# Side-chain chemistry of a helical minibinder against an MmcQ/YjbR protein

A surface of alanines and glycines offers little to grip, and the acidic side chains scattered among them are costly to bury without a partner. This is the problem posed by a largely helical site on an MmcQ/YjbR family DNA-binding protein from an unclassified Blastococcus. The structures described here, and the direction of every change in binding, come from calculation and have not been confirmed by experiment.

Target sequence: MLTWDDVATACLALPGTTEAVSSRGRRRWLVRGKTFVRDRPLHLTDLAELGDAAPTGPILVAYLPDEGARRAMVAAEPEVYFTTAHFDGQPIVQARLEALDARSLTELIAEAWASRAPRGLLGEHPIEEA

Starting binder: SEEMAEVDELIKKAERLVEKLKDSDDEELRQEITAVIEEIAEALAKLRKKLASASGASRRQIKKRISPLIRFFKQLRRFRRRWRRLRERRARR

Computed backbone of the complex, before any changes:
Amino acid sequence: MLTWDDVATACLALPGTTEAVSSRGRRRWLVRGKTFVRDRPLHLTDLAELGDAAPTGPILVAYLPDEGARRAMVAAEPEVYFTTAHFDGQPIVQARLEALDARSLTELIAEAWASRAPRGLLGEHPIEEA
Amino acid sequence: SEEMAEVDELIKKAERLVEKLKDSDDEELRQEITAVIEEIAEALAKLRKKLASASGASRRQIKKRISPLIRFFKQLRRFRRRWRRLRERRARR
């Protein structure tokens, strides 16, 4: 099972990435000051919306290049990815950390980083993605 | 059915695009990536809705189509990411 340390390792391996921690211990990762992945527990409104379907484990939030990517990920793998009204209109997906495997986490993080990184920094990332 | 035939055509369209992208970084192909990703997202949403109320052989037929759509969706996202990085690398040199 993946941990937040596994997430941190994958995020911090990417250029220009730093970690910030909130006063409540919630970790997030930024590329040149822009958050691309974060530990984001469900809020009360999310829990009310999801009802009995609400996941109980740690929730990862990741930025995506567009809403089409979000919709397709949720449709393809609803046991892993979901969204709530809080994020309507934003290219952001919520993921159950317990449902991700290492490869899916690495790909999600790489895509999130690329969606938020400044253009110059994108050219520094290795072309090979496996 | 007509809806499943449309999905089958989308799968073929996605497959052809992925094959072209292996050998080319043409700008027109890049624009097509985004359009096909959106089509796949719509198709997957419809298929998942049908899957929720389907049983037996109908479920198998729907799942048979979801699998390749997910595969091509992931491949197209990788190509779009790779292309953007290559463009930025060329622009910096």
């Amino acid at each position: 099972m993946l941990t937040w340390d596994d997430v941190a390792t994958a995020c911090l391996a990417l250029p220009g990435t730093t970690e910030a921690v909130s006063s409540r211990g919630r970790r997030r990762w930024l590329v040149r000051g822009k958050t691309f992945v974060r530990d984001r527990p469900l809020h009360l409104t999310d829990l009310a919306e999801l009802g009995d379907a609400a996941p109980t484990g740690p929730i990862l939030v990741a930025y995506l290049p567009d809403e089409g990517a979000r919709r397709a990920m949720v449709a393809a793998e609803p046991e892993v990815y979901f969204t709530t009204a809080h994020f309507d209109g934003q290219p952001i997906v919520q993921a159950r950390l317990e449902a991700l495997d290492a490869r899916s986490l690495t790909e999600l993080i790489a895509e999130a980083w690329a969606s938020r990184a400044p253009r110059g920094l994108l050219g520094e990332h290795p072309i090979e993605e496996a | 059915s007509e809806e499943m035939a449309e999905v089958d055509e989308l799968i073929k369209k996605a497959e052809r695009l992925v094959e072209k992208l292996k050998d080319s970084d043409d700008e027109e192909l890049r624009q097509e990536i985004t359009a096909v990703i959106e089509e796949i997202a719509e198709a997957l949403a419809k298929l998942r809705k049908k899957l929720a109320s389907a049983s037996g052989a109908s479920r198998r037929q729907i799942k048979k189509r979801i699998s390749p759509l997910i595969r091509f969706f992931k491949q197209l996202r990788r190509f779009r990411r790779r292309w953007r990085r290559l463009r930025e690398r060329r622009a910096r040199r």

The 93-residue binder meets the target through helices 2 and 3. Each mutant is compared with the parent sequence, meaning the best design up to that point. Mutations always refer to the binder, and target residues are identified as such.

## 1. R82K

R82, in helix 3, rests against target I127. Lysine is computed to be about neutral here, so the parent sequence stays. It keeps the same contact, probably because both residues offer a long aliphatic stem.

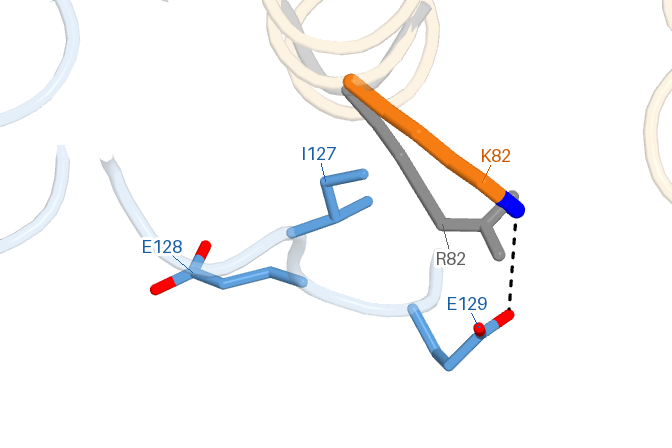
R82K near target I127, E128 and E129, with the old side chain gray, the new one orange and target residues blue. Throughout, dashed lines are the polar contacts of just the one model drawn; the description keeps to bonds found in a majority of the models.

## 2. R77N/R82W/R85K

In helix 3, R77 touches target M73 and forms a salt bridge with target E111, while R82 and R85 meet target I127 and H125, respectively. The mutant ranks far lower and is discarded. No reliable binding geometry emerges. Losing the salt bridge may contribute, but the three mutations cannot be separated.

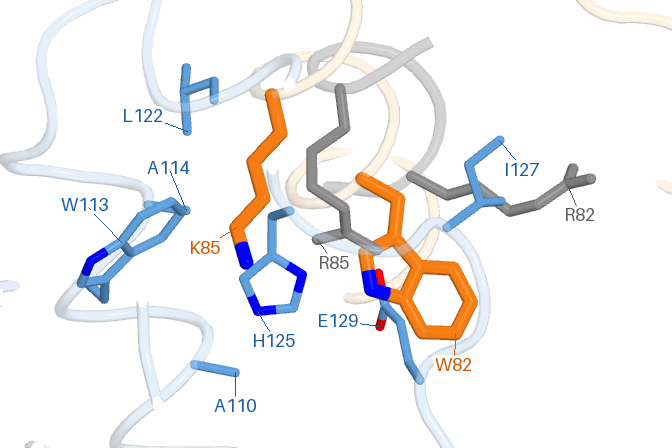
R85K and R82W laid onto the parent pose, near target L122, H125 and I127.

## 3. R48M/F73Y/L86V

R48, in helix 2, hydrogen-bonds to the target backbone at A75 and A76. In helix 3, F73 covers target A69, A72 and M73, and L86 touches target I127. The calculation strongly disfavors this set, which is dropped. The binder cannot be placed with confidence. Methionine cannot supply arginine's hydrogen bonds, although that is only one possible cause.

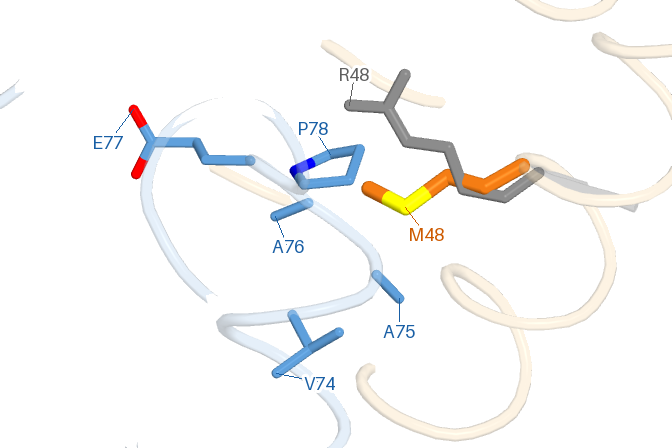
R48M laid onto the parent pose, beside target A75, A76 and P78.

## 4. R85L

R85 lies against target H125, toward the end of helix 3. The mutant is predicted to bind more tightly and becomes the parent sequence. Leucine reaches both H125 and I127 of the target, suggesting that a branched hydrocarbon suits this patch better than an arginine with no salt bridge.

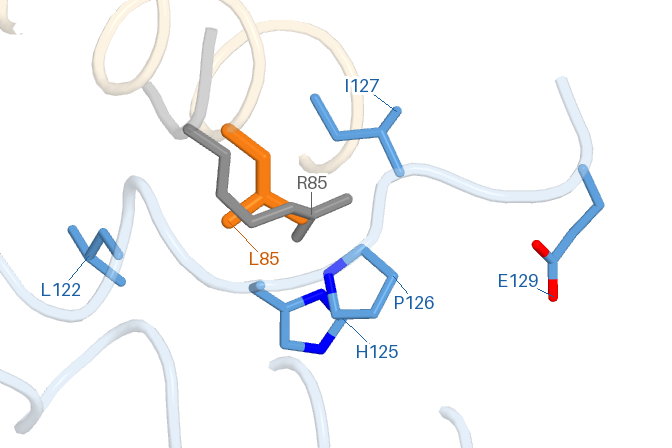
R85L beside target L122, H125 and I127.

## 5. I40V

I40, in helix 2, makes no persistent contact with the target. The ranking is essentially unchanged, and isoleucine is retained. Valine also stays clear of the target, so removing a methylene probably matters little to the interface.

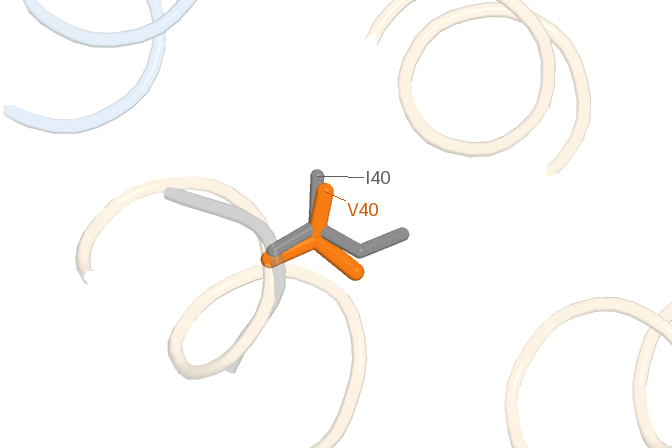
I40V, with no target residue close enough to be drawn.

## 6. I70R/R77Y/R81A

Along helix 3, I70 touches target A76 and E77, R77 meets target M73 and pairs with target E111, and R81 lies over target A110 and E111. This combination is computed to be highly unfavorable and is set aside. Its position on the target is uncertain. Removing two cations from an acidic region and charging a nonpolar contact are both plausible costs.

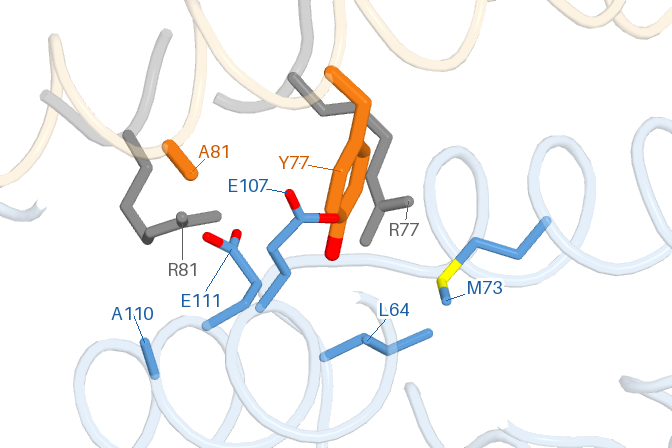
R77Y and R81A near target M73, E107, A110 and E111.

## 7. R78S/L85F/R89F

R78 pairs with target E107 but sits near the like charge of target R103. Farther along helix 3, L85 touches target H125 and I127, and R89 hydrogen-bonds to the backbone of that histidine. Weaker binding is predicted, so the parent sequence stands. The binder shifts, bringing F85 against target W113, while S78 and F89 have no lasting partners. The new aromatic contact apparently fails to repay the combined losses.

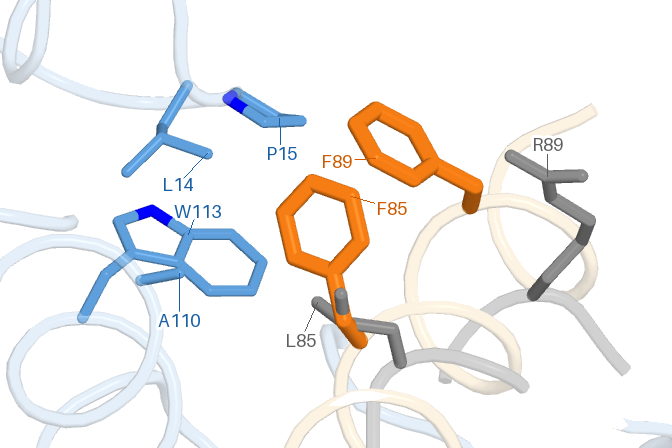
L85F and R89F near target A110 and W113, with the old binder laid onto the new pose.

## 8. F73G

The ring of F73 lies across target A72, M73 and A76. Glycine is favored by the calculation and is carried forward. It makes no sustained contact itself, but binder L44 gains target A75, R80 pairs with target D66, and R81 reaches target A114. Some contacts are lost, including a salt bridge from binder R48 to target E79. Glycine usually destabilizes helices, so the gain may mean that the ring was keeping its neighbors from seating well.

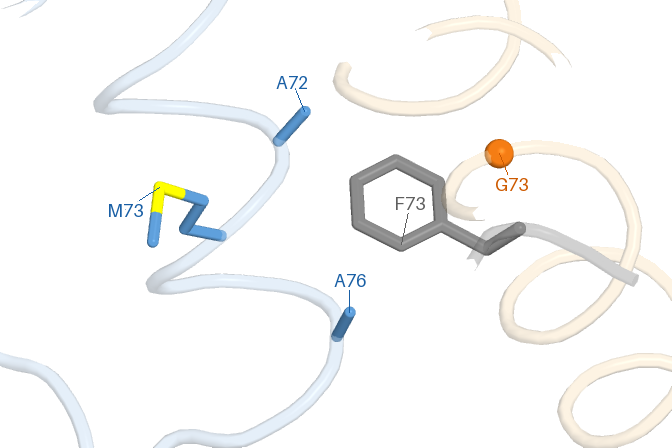
F73G opposite target A72, M73 and A76.

## 9. E38Y

E38, in helix 2, forms a salt bridge with target R71. The tyrosine mutant ranks higher and becomes the parent sequence. Y38 lies over target E67 and G68 and hydrogen-bonds to the G68 backbone, while binder R82 trades target I127 for a backbone hydrogen bond at target E128. Glycine leaves the main chain accessible, and covering it with a polar ring may be worth more than an exposed ion pair.

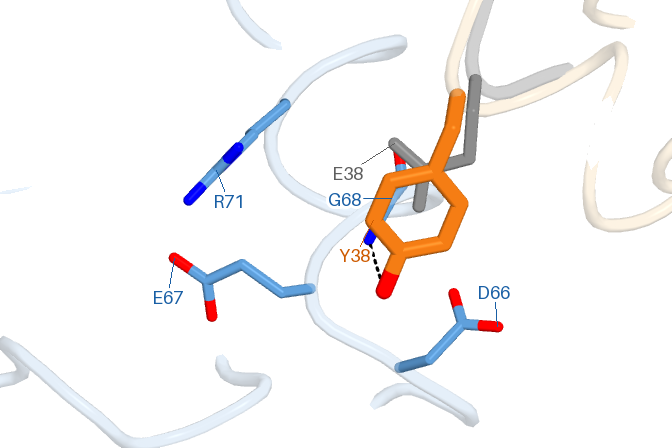
E38Y near target D66, E67, G68 and R71.

## 10. R48Y

R48 hydrogen-bonds to the target backbone at A75 and A76 and touches target P78. The mutant is predicted to bind much more weakly and is not kept. Tyrosine touches target A75 but hydrogen-bonds only to A76, and the distant binder residues R84 and R92 lose contacts. Arginine's charge and multiple donors probably suit the free carbonyls at the end of this target helix.

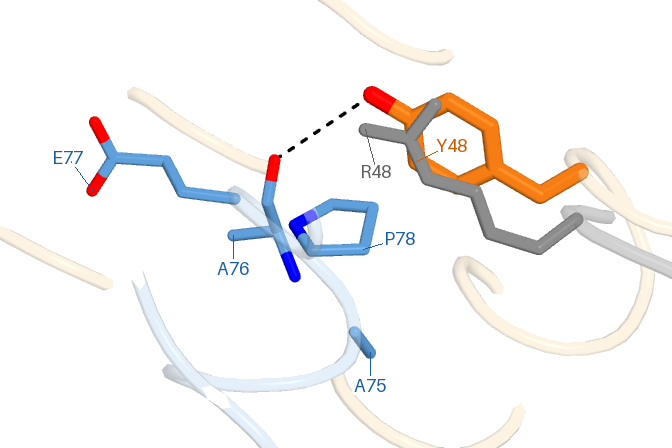
R48Y beside target A75, A76 and P78.

## 11. K74H

K74, in helix 3, forms a salt bridge with target E77. Histidine is strongly disfavored by the calculation, and lysine stays. No dependable model of the complex results. Being shorter and mostly uncharged, histidine probably cannot maintain the ion pair.

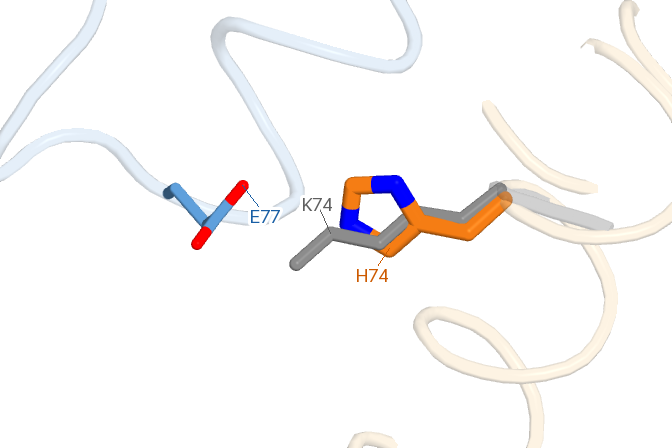
K74H laid onto the parent pose, beside target E77.

## 12. I70L

I70 rests on target A76. Its isomer ranks far lower and is rejected. Leucine keeps that contact, but binder Y38 moves its hydrogen bond from target G68 to D66, and binder R82 and R92 lose their bonds to the target backbone. The local contact does not explain the penalty, though different branching may alter how the binder sits.

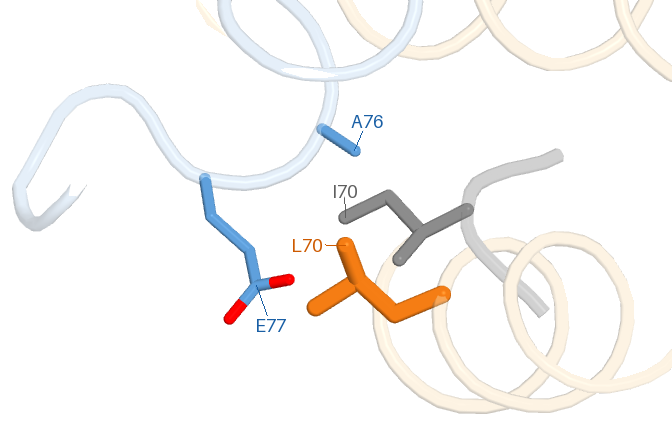
I70L beside target A76 and E77.

## 13. R82K/R84K/A91R

In helix 3, R82 hydrogen-bonds to the backbone of target E128, R84 touches target L122, and A91 has no regular partner. Together the mutations are computed to be favorable, and all three enter the parent sequence. K82 only grazes target E129 and A130, while K84 keeps target L122 and adds a hydrogen bond to the backbone of target A114. R91 lies against target R119 despite their like charges. The new hydrogen bond may help, but no mutant isolates the cause of the gain.

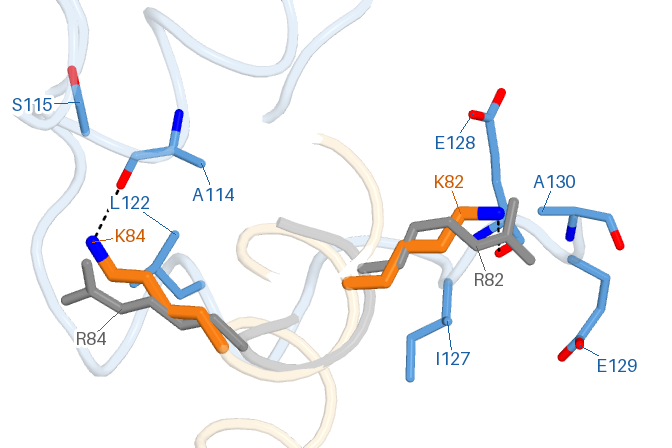
R84K and R82K near target A114, L122, E128, E129 and A130.

## 14. R81I

R81 pairs with target E107 and lies across target A110 and A114. Much weaker binding is predicted for isoleucine, so arginine remains. I81 touches only target E111, and in helix 2, binder I37 and Y38 lose contacts at target E67 and G68. The position seems to need both a long stem over the alanines and a charge at its tip.

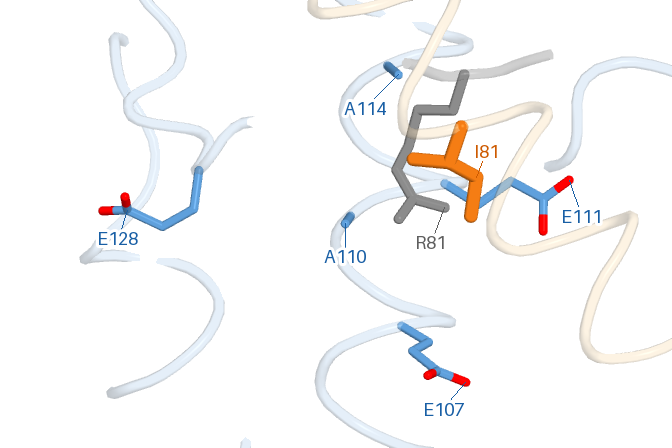
R81I among target E107, A110, E111 and A114.

## 15. G73F

G73 has no consistent contact with the target. Restoring phenylalanine is computed to be very unfavorable, and glycine is kept. The ring again covers target A72, M73 and A76, but binder I37 loses target G68, and Y38 loses both target E67 and its hydrogen bond to G68. This supports the inference that bulk here costs better contacts elsewhere.

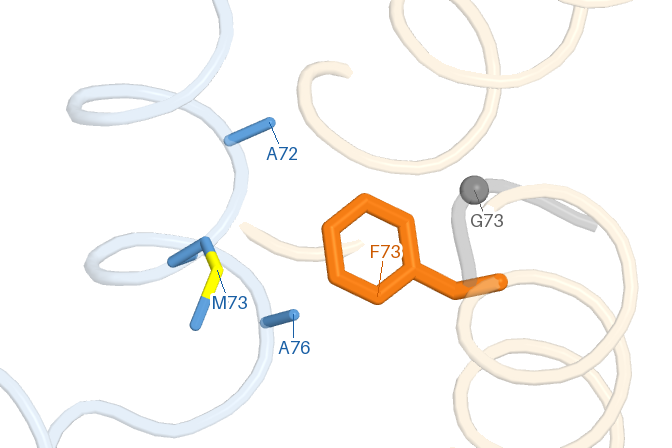
G73F opposite target A72, M73 and A76.

## 16. I70L

I70 still touches target A76 in the current parent sequence, where leucine is tried again. The calculation strongly disfavors it, and isoleucine stays. The local contact survives, but binder I37 and Y38 lose contacts at target E67 and G68. Both leucine mutants break the tyrosine's backbone hydrogen bond, suggesting that shape at position 70 influences the placement of helix 2.

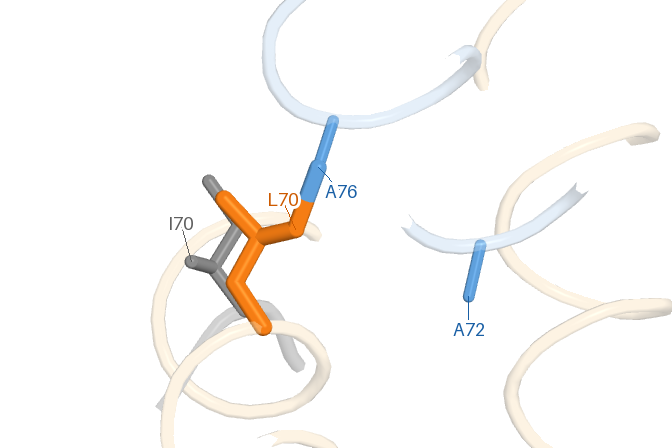
I70L near target A72 and A76.

## 17. K84N

K84 hydrogen-bonds to the backbone of target A114 and rests on target L122. The mutant ranks lower and is not adopted. Asparagine holds neither contact, probably because it lacks the reach of lysine or arginine.

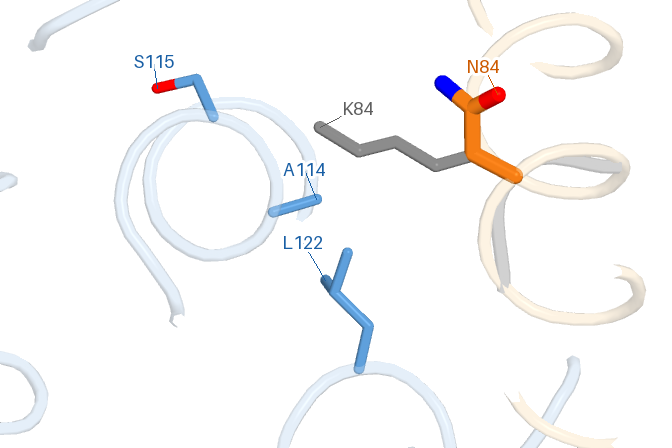
K84N near target A114, S115 and L122.

## What the target asks of a binder

The best design is mutant 13, which carries E38Y/F73G/R82K/R84K/R85L/A91R relative to the start. It ranks far higher than the starting binder, and its interface is predicted with confidence.

Final binder: SEEMAEVDELIKKAERLVEKLKDSDDEELRQEITAVIYEIAEALAKLRKKLASASGASRRQIKKRISPLIRFGKQLRRFRRKWKLLRERRRRR

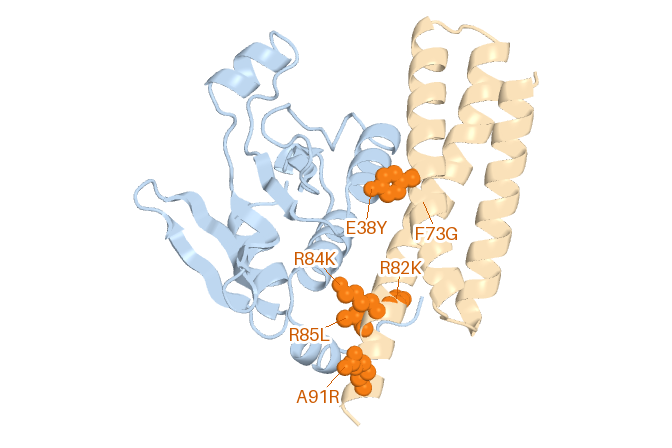
The final complex, with the target pale blue, the binder pale orange and side chains that differ from the start as orange spheres.

On helix 2, the predictions favor tyrosine at 38, covering target E67 and G68, and arginine at 48, bonding to the target backbone at A75 and A76. On helix 3, they favor isoleucine at 70 and glycine over phenylalanine at 73.

Long cations are preferred opposite the acids, with binder K74 meeting target E77 and R81 meeting target E107. Binder R77, R78 and R80 also form salt bridges, although none is tested alone. Farther along, the predictions favor a long hydrogen-bond donor at 84 and leucine at 85, against target L122 and H125. Positions 40 and 82 tolerate the conservative changes tried.

The predictions argue against bulk at 73, leucine at 70, tyrosine at 48, and shorter, uncharged residues at 74, 81 and 84.